Student: The target is a response regulator from Rheinheimera, with this sequence: MTVRVLILDDSKICRIFLANYLQDLLPKAQIIQAESGDDAVAQAAKNDIQLAILDYNVPDLTGLLVANKIRQSQPGCELALLTANLMRSVEEQAEESGVRYYRKPITADVTRQILQDSHFI

The starting design is a 68-residue minibinder: NLERERRRAALLRYYRSQLIGAKEIQAKMEERRRSGEPTYPGDEDDRRELASYIAYAEEQLKKLEAQQ

The two are predicted to dock like this:
């Protein structure tokens, strides 16, 4: 069974960093990239997703709203918020929603932590 | 002032870290391409975007370092 990882970020550079770190750490994964919240939700409706790594600030929705929508359709999907938004209110909202919170910049270390916490490595 | 210096220091750390990561990824993309491994759709565009980002980050560092 192929592990499918959805990444949501409207920054192409962020998606490049994440996709490449994921490829190194989980080489058999299929990576699905989304640049908007609506696209991320649509991709999750079309594909079985095992892990979603979501930025909070995207043009149309928040990453937490996207996480909640994915959880409703795919309750077994692991959810991670990975964001540069350091406001305590965002961290508290993630905790209240049961979504794990991680800080940018995107590094191999943070990507490894997400995969370990999600039990893929 | 103090706030400006804190922001400058934070940006220096940020772009230095970004350059290390970006150059590491660029080297891995080149290695995969040279070895003939399959790439994903958009790989060529991503390599081009990454090269542009490296040049941008290097310019930002140059500007920030000159402010001392």
């Amino acid at each position: 069974m192929t592990v499918r990882v959805l990444i949501l970020d409207d920054s192409k550079i962020c998606r490049i960093f994440l996709a490449n770190y994921l490829q190194d750490l989980l080489p058999k994964a299929q990576i699905i990239q989304a640049e908007s919240g609506d696209d991320a939700v649509a991709q999750a409706a079309k594909n079985d997703i095992q892990l979603a790594i979501l930025d909070y600030n995207v043009p149309d929705l928040t990453g937490l709203l996207v996480a909640n929508k994915i959880r409703q359709s795919q309750p077994g999907c692991e959810l991670a918020l990975l964001t540069a938004n350091l406001m305590r209110s965002v961290e508290e909202q993630a905790e209240e929603s049961g979504v794990r919170y991680y800080r940018k910049p995107i590094t191999a270390d943070v990507t490894r932590q997400i995969l370990q916490d999600s039990h893929f490595i | 002032n103090l706030e400006r210096e804190r922001r400058r220091a934070a940006l220096l750390r940020y772009y230095r870290s970004q350059l290390i990561g970006a150059k590491e990824i660029q080297a891995k993309m080149e290695e995969r391409r040279r070895s003939g491994e399959p790439t994903y759709p958009g790989d060529e565009d991503d390599r081009r975007e990454l090269a542009s980002y490296i040049a941008y980050a290097e310019e930002q560092l140059k500007k920030l370092e000159a402010q001392q």

How does it sit on the target?

Tutor: The structures and all effects on binding are computed, not measured. On the binder's first helix, Ala22 and Ile25 rest against target Phe17, and Ile25 also meets target Asn20 and Tyr21. Binder Met29 and Arg32 reach target Asn20, while binder Lys28 pairs with target Asp24. From the second helix, Asp46, Glu49 and Tyr53 together cover target Lys12, Ile13, Ile16 and Phe17.

Student: Binder Glu49 lies against target Lys12, Ile13 and Ile16, and binder Tyr53 against target Ile13 and Phe17. Does changing glutamate 49 to aspartate and tyrosine 53 to phenylalanine raise affinity?

Tutor: No, it reduces predicted affinity. Asp49 makes a salt bridge to target Lys12 but leaves the isoleucines, and Phe53 keeps only target Ile13. The charge pair probably cannot repay the lost hydrophobic contact.

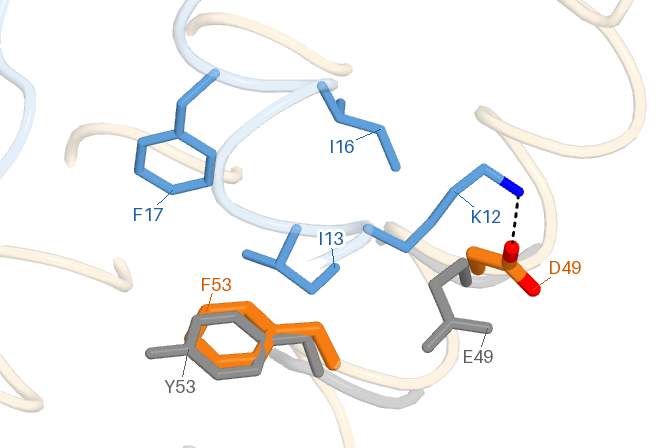
Glutamate 49 to aspartate and tyrosine 53 to phenylalanine, old side chains gray and new orange, with target Lys12, Ile13, Ile16 and Phe17 in blue. The close-ups each come from a single predicted structure, whose polar contacts are dashed; the description keeps to bonds found in a majority of the models.

Student: Lysine 28 to tyrosine replaces the partner of target Asp24, and glutamate 49 to leucine a neighbor of target Lys12. Does this mutant lose or gain affinity against the start?

Tutor: It is predicted to lose a great deal, and no reliable binding pose emerges. Removing charges that complement the target may be the cause.

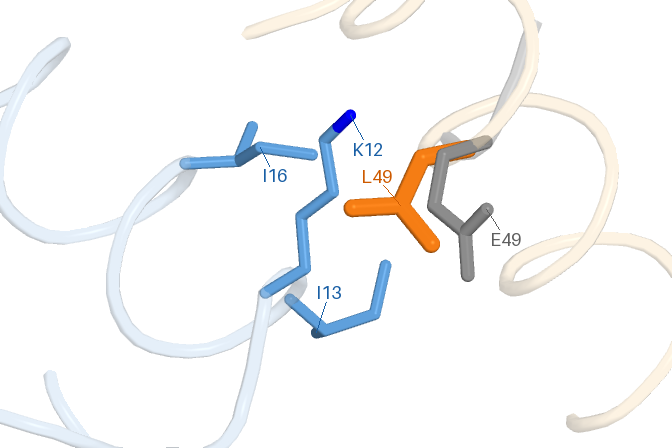
Glutamate 49 to leucine, overlaid on the earlier pose, with target Lys12, Ile13 and Ile16.

Student: Binder Ile25 and Tyr53 both touch target Phe17. Are isoleucine 25 to tyrosine and tyrosine 53 to valine tolerated together?

Tutor: No, predicted affinity falls sharply, and the binder's placement becomes uncertain. Tyrosine may crowd one site while valine underfills the other.

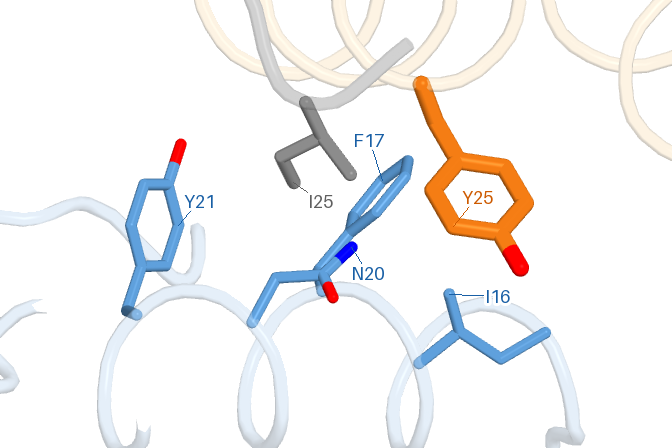
Isoleucine 25 to tyrosine, with target Ile16, Phe17, Asn20 and Tyr21.

Student: Is it bad news to change isoleucine 25 to phenylalanine, at target Phe17, and glutamate 49 to serine, at target Lys12 and the isoleucines?

Tutor: Yes, modelled binding suffers badly, leaving no trustworthy pose. The ring may fit poorly, and serine probably lacks glutamate's reach.

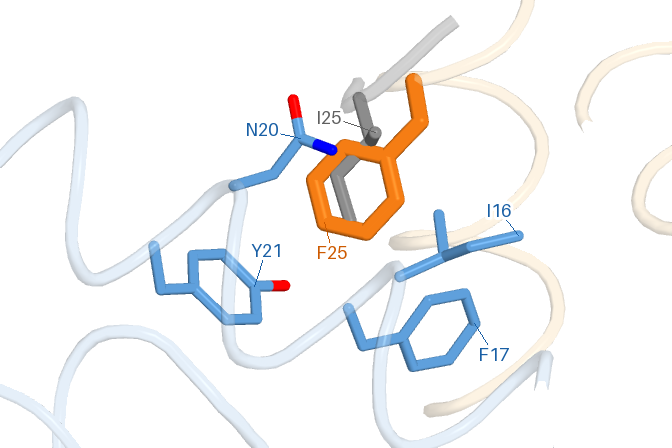
Isoleucine 25 to phenylalanine, with target Ile16, Phe17, Asn20 and Tyr21.

Student: Binder Lys28 pairs with target Asp24, while binder Arg32 hydrogen-bonds to target Asn20 and touches Gln23. Do lysine 28 to tyrosine and arginine 32 to threonine favor or disfavor the complex?

Tutor: The prediction strongly disfavors it and gives no settled arrangement. Losing these long, positive side chains plausibly removes polar anchoring, though their effects cannot be separated.

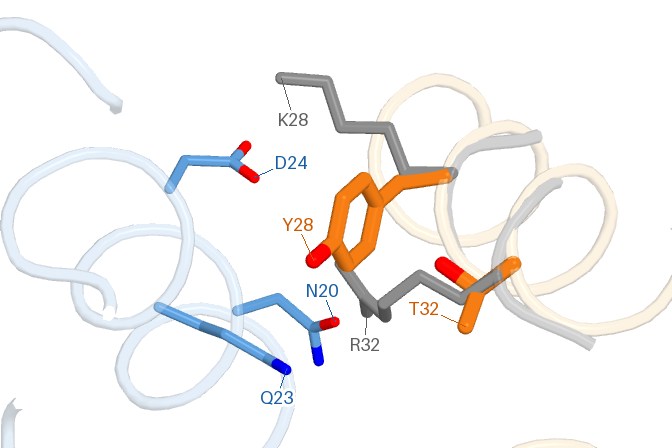
Lysine 28 to tyrosine and arginine 32 to threonine, overlaid on the earlier pose, with target Asn20, Gln23 and Asp24.

Student: Binder Asp46 pairs with target Lys12 and touches Ile16. Does aspartate 46 to phenylalanine, with isoleucine 25 to valine beside target Phe17, improve affinity?

Tutor: No, computed affinity is much lower, and the pose is doubtful. Phenylalanine cannot form the salt bridge and valine offers less nonpolar surface, so either could contribute.

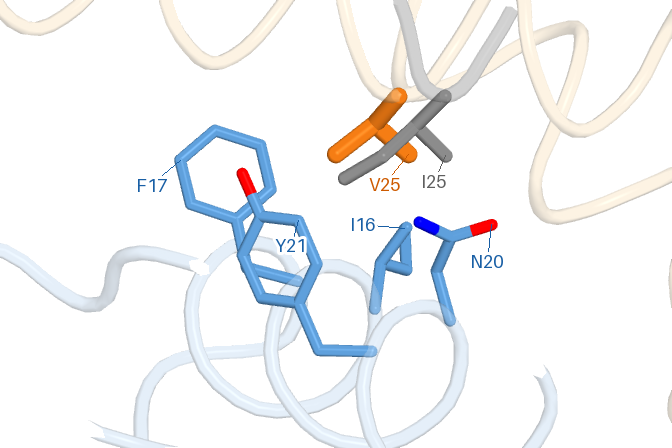
Isoleucine 25 to valine, with target Ile16, Phe17, Asn20 and Tyr21.

Student: Binder Glu24 grazes target Tyr21, and binder Glu49 covers target Lys12, Ile13 and Ile16. With glutamate 24 to arginine and glutamate 49 to aspartate, is affinity lost or gained?

Tutor: A large loss is predicted. Arg24 finds no lasting contact, and Asp49 again trades its packing for a salt bridge to target Lys12. That trade may hurt, but the contacts do not explain the size of the loss.

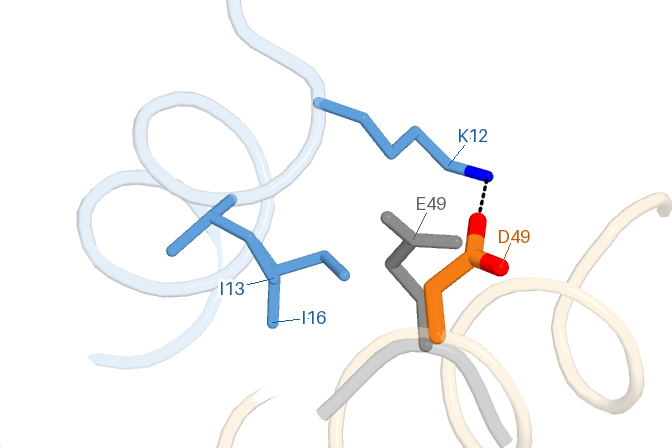
Glutamate 49 to aspartate, with target Lys12, Ile13 and Ile16.

Student: Can the binder tolerate arginine 32 to phenylalanine, at target Asn20 and Gln23, plus aspartate 46 to tyrosine, at target Lys12 and Ile16?

Tutor: No, expected affinity drops steeply. Phe32 has no steady partner, while Tyr46 lies against target Lys12 and Ile16 and hydrogen-bonds to target Gln33. Binder Ile25 shifts from target Tyr21 to Ile16, and binder Tyr14 and Lys28 gain contacts. These additions apparently cannot replace the original polar interactions.

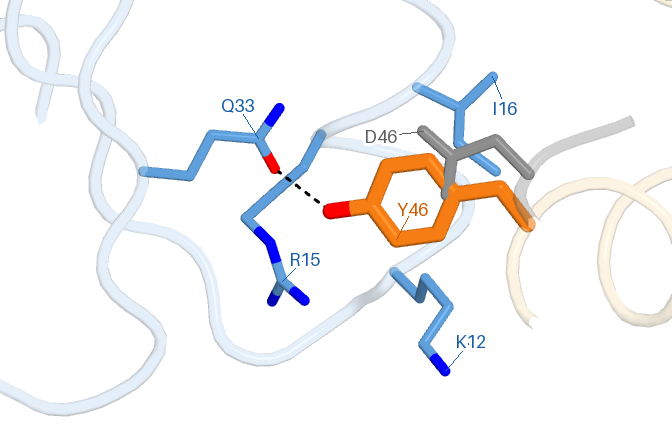
Aspartate 46 to tyrosine, with target Lys12, Arg15, Ile16 and Gln33.

Student: Tyr40, in the binder's loop, brushes target Asn20 and Gln23, and Leu61, on its second helix, has no regular target contact. Are tyrosine 40 to proline and leucine 61 to isoleucine bad news?

Tutor: No, good news: predicted binding rises, making this the best design so far. Neither new residue holds onto the target. Binder Arg32 even releases target Asn20 and Gln23, and binder Ile25 leaves target Tyr21, so contacts do not explain the gain. Proline might stiffen the loop, but neither change is tested alone.

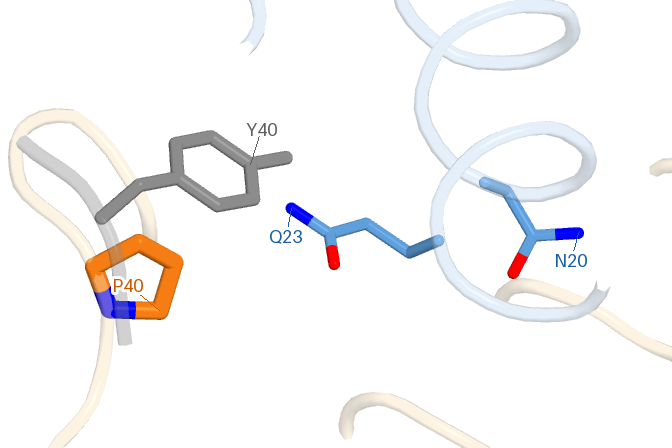
Tyrosine 40 to proline, with target Asn20 and Gln23.

Student: Carrying those forward, binder Ser17 has no stable contact, and binder Leu50 only skims target Ile13 and Phe17. Is the complex favored or disfavored by serine 17 to threonine and leucine 50 to isoleucine?

Tutor: Favored in the prediction, so both join the best design so far. Thr17 meets target Pro105, and Ile50 settles against target Ile13, Ile16 and Phe17. Binder Gln18 also gains target Phe17 and Pro105. Branching nearer the backbone may put nonpolar atoms where these surfaces can meet them, though the credit belongs to the pair.

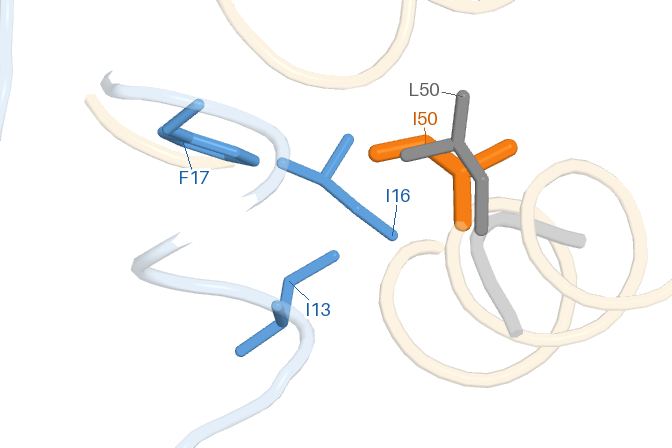
Leucine 50 to isoleucine, with target Ile13, Ile16 and Phe17.

Student: Now binder Glu49 touches target Lys12 and Ile16, and binder Tyr53 still covers target Ile13 and Phe17. On this background, do glutamate 49 to aspartate and tyrosine 53 to phenylalanine increase affinity?

Tutor: No, modelled affinity falls. Phe53 retains tyrosine's partners, while Asp49 pairs with target Lys12 but misses Ile16. The shorter acid or the missing hydroxyl could be responsible.

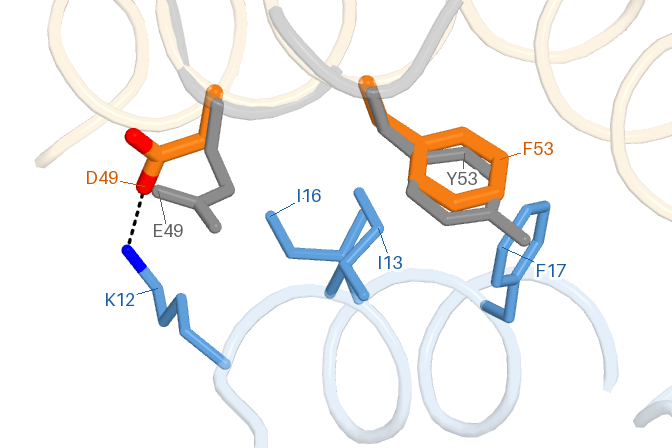
Glutamate 49 to aspartate and tyrosine 53 to phenylalanine, with target Lys12, Ile13, Ile16 and Phe17.

Student: Take threonine 17 to methionine, at target Pro105, and tyrosine 53 to valine, at target Ile13 and Phe17. Does that mutant gain or lose against the best design so far?

Tutor: It loses heavily in predicted affinity. Met17 merely grazes target Thr107, and Val53 keeps only target Ile13. Binder Gln18, Glu49 and Ile50 also shed contacts, suggesting that both helices sit more loosely.

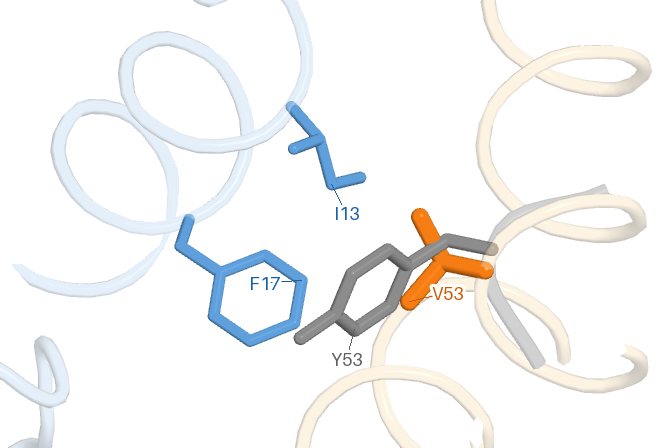
Tyrosine 53 to valine, with target Ile13 and Phe17.

Student: Binder Ala22 sits against target Phe17, and binder Asp45 just reaches target Lys12. Are alanine 22 to asparagine and aspartate 45 to glutamine tolerated?

Tutor: No, much of the computed affinity is lost, with no dependable pose. A larger, polar residue probably suits the spot against the aromatic ring poorly, and the lost negative charge may matter too.

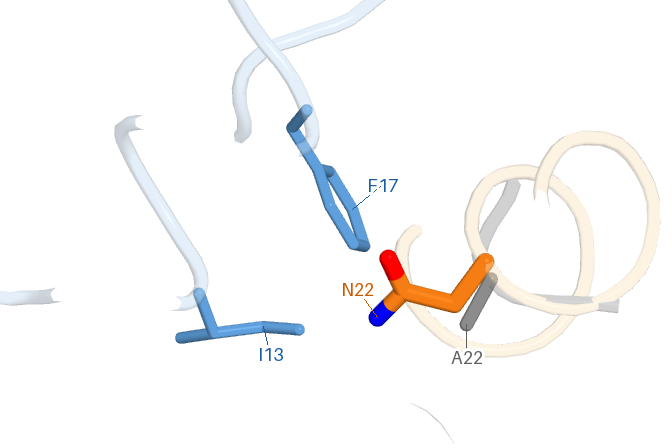
Alanine 22 to asparagine, overlaid on the earlier pose, with target Ile13 and Phe17.

Student: Binder Lys28 now hydrogen-bonds to target Asn20 besides pairing with Asp24. Is lysine 28 to leucine, with alanine 22 to lysine at target Phe17, bad for binding?

Tutor: Yes, predicted binding suffers severely, and the binder cannot be placed reliably. Leucine can make neither polar interaction, and Lys22 likely pushes bulk and charge against a hydrophobic surface.

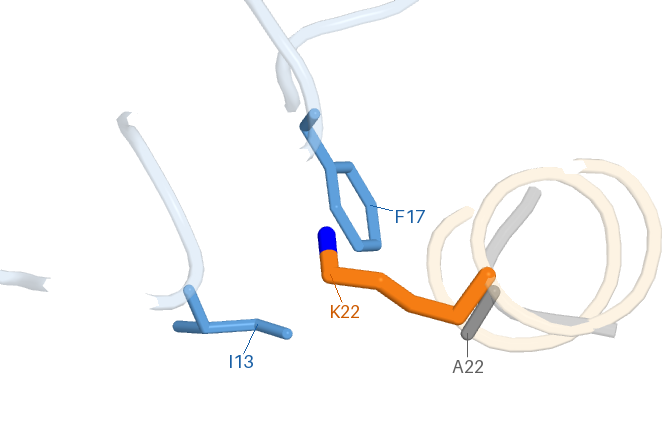
Alanine 22 to lysine, overlaid on the earlier pose, with target Ile13 and Phe17.

Student: What about isoleucine 25 to lysine, at target Phe17 and Asn20, with lysine 28 to proline, at target Asn20 and Asp24? Is the complex favored or disfavored?

Tutor: Strongly disfavored in the model, with its geometry unresolved. Proline removes the charged partner and may distort the first helix, while lysine is probably a poor substitute against target Phe17.

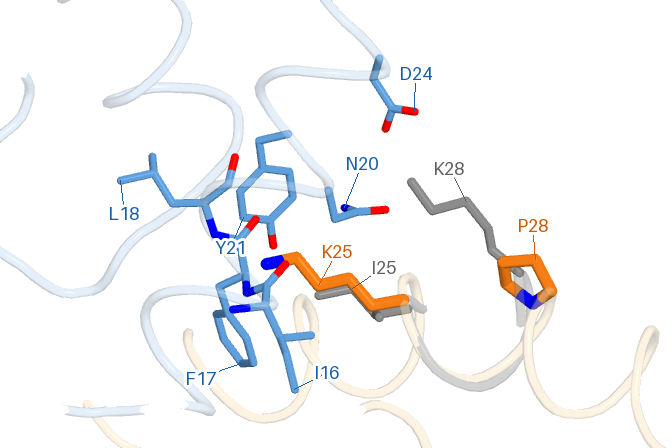
Isoleucine 25 to lysine and lysine 28 to proline, overlaid on the earlier pose, with target Phe17, Asn20, Tyr21 and Asp24.

Student: Is there an affinity gain from alanine 22 to glycine, at target Phe17, and aspartate 46 to leucine, at target Lys12 and Ile16?

Tutor: No, predicted affinity declines. Gly22 hardly reaches target Phe17, Leu46 keeps target Ile16 without the salt bridge, and binder Ile50 leaves target Ile13. Both alanine's methyl group and aspartate's charge may be useful.

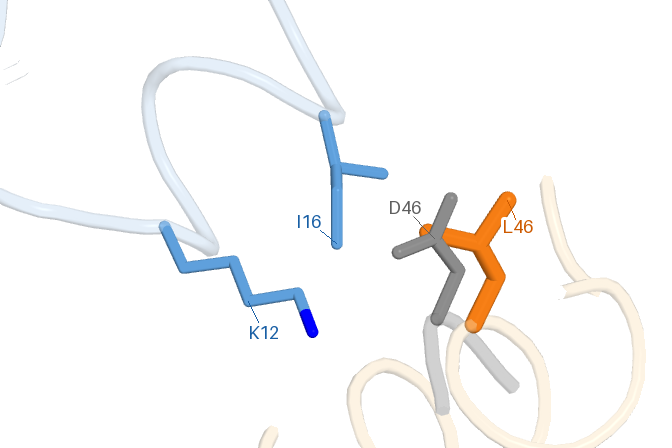
Aspartate 46 to leucine, with target Lys12 and Ile16.

Student: Binder Tyr14 rests on the target's loop at Lys104 and Pro105, and binder Gln18 spans target Phe17 and Pro105. Do tyrosine 14 to tryptophan and glutamine 18 to isoleucine lose or gain affinity?

Tutor: They lose predicted affinity. Both new residues keep the same partners, but binder Tyr53 slips off target Phe17. The altered shapes may disturb packing around that ring.

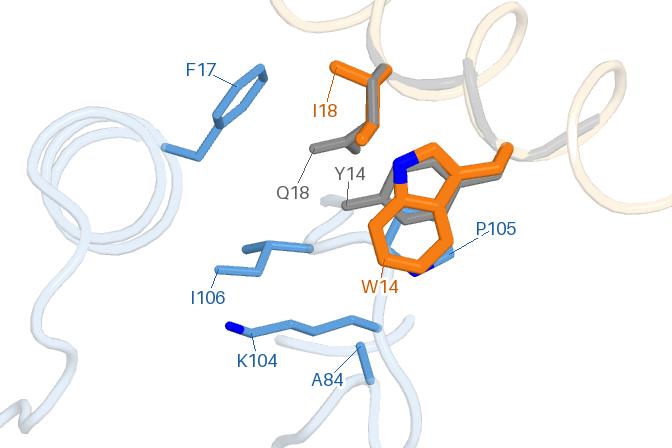
Tyrosine 14 to tryptophan and glutamine 18 to isoleucine, with target Phe17, Lys104 and Pro105.

Student: Binder Ala22 and Tyr53 share target Phe17. Does affinity survive alanine 22 to valine and tyrosine 53 to arginine?

Tutor: No, a large loss is expected, and no convincing pose appears. Valine may be too bulky, and arginine puts a charge where a ring covers hydrophobic residues.

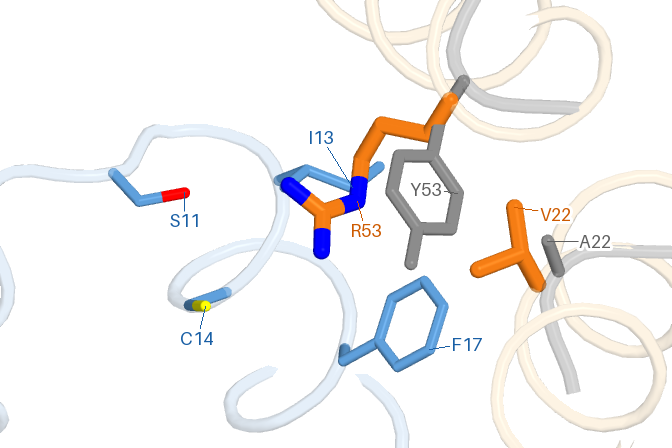
Alanine 22 to valine and tyrosine 53 to arginine, overlaid on the earlier pose, with target Ile13 and Phe17.

Student: Is it bad news to change isoleucine 25 to threonine, at target Phe17 and Asn20, and tyrosine 53 to tryptophan, at target Ile13 and Phe17?

Tutor: Yes, modelled binding is far weaker. Trp53 keeps its partners, but Thr25 holds only target Asn20, and binder Ile50 also leaves target Phe17. New hydrogen bonds join binder Gln18 to the backbone of target Ile106, and binder Glu24 to target Tyr21. They seem unable to offset the poorer packing.

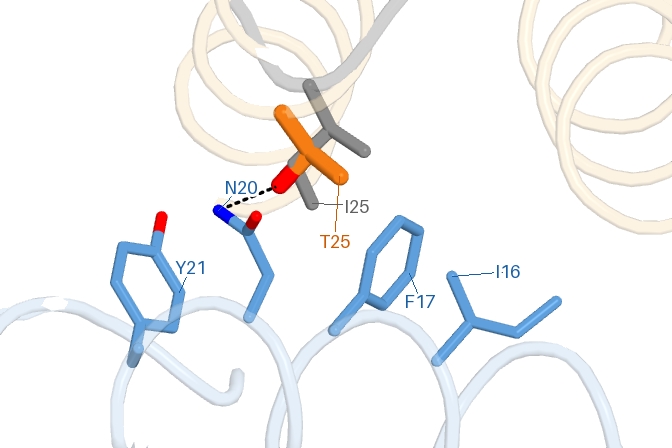
Isoleucine 25 to threonine, with target Ile16, Phe17, Asn20 and Tyr21.

Student: Which design is best overall?

Tutor: The one combining serine 17 to threonine, tyrosine 40 to proline, leucine 50 to isoleucine and leucine 61 to isoleucine. It is predicted to bind far better than the start, with a confidently modelled interface. Its sequence is: NLERERRRAALLRYYRTQLIGAKEIQAKMEERRRSGEPTPPGDEDDRREIASYIAYAEEQIKKLEAQQ

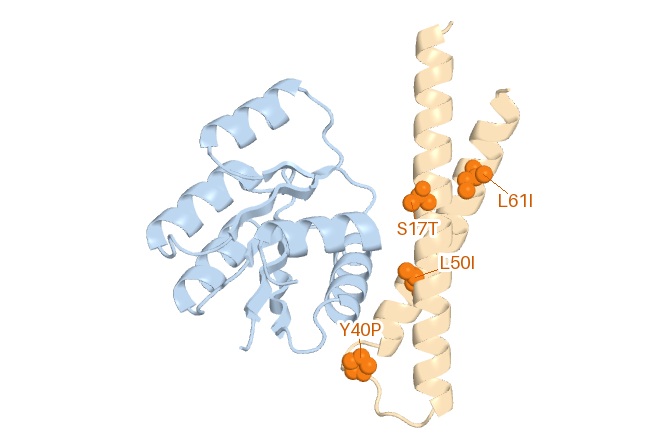
The final complex, target pale blue and binder pale orange, with side chains that differ from the start as orange spheres.

Student: What does this target want from a binder?

Tutor: The predictions favor close hydrophobic coverage of target Ile13, Ile16 and Phe17. The binder supplies a small alanine at 22, branched isoleucines at 25 and 50, and a tyrosine ring at 53. Its Tyr14, Thr17 and Gln18 extend the interface to the target's loop around Pro105.

Around that patch they favor complementary charges: lysine at 28 for target Asp24 and Asn20, aspartate at 46 for target Lys12, and glutamate at 49, long enough to lie along target Lys12 and Ile16. Binder Pro40 and Ile61 are favored together without steady target contact.

Because the changes come in pairs, these individual preferences are inferences. They argue against enlarging or removing the side chain at 22, putting aromatic, polar or smaller residues at 25, shortening 49, replacing the tyrosine at 53, or giving up the salt bridges at 28 and 46, even in exchange for new hydrogen bonds.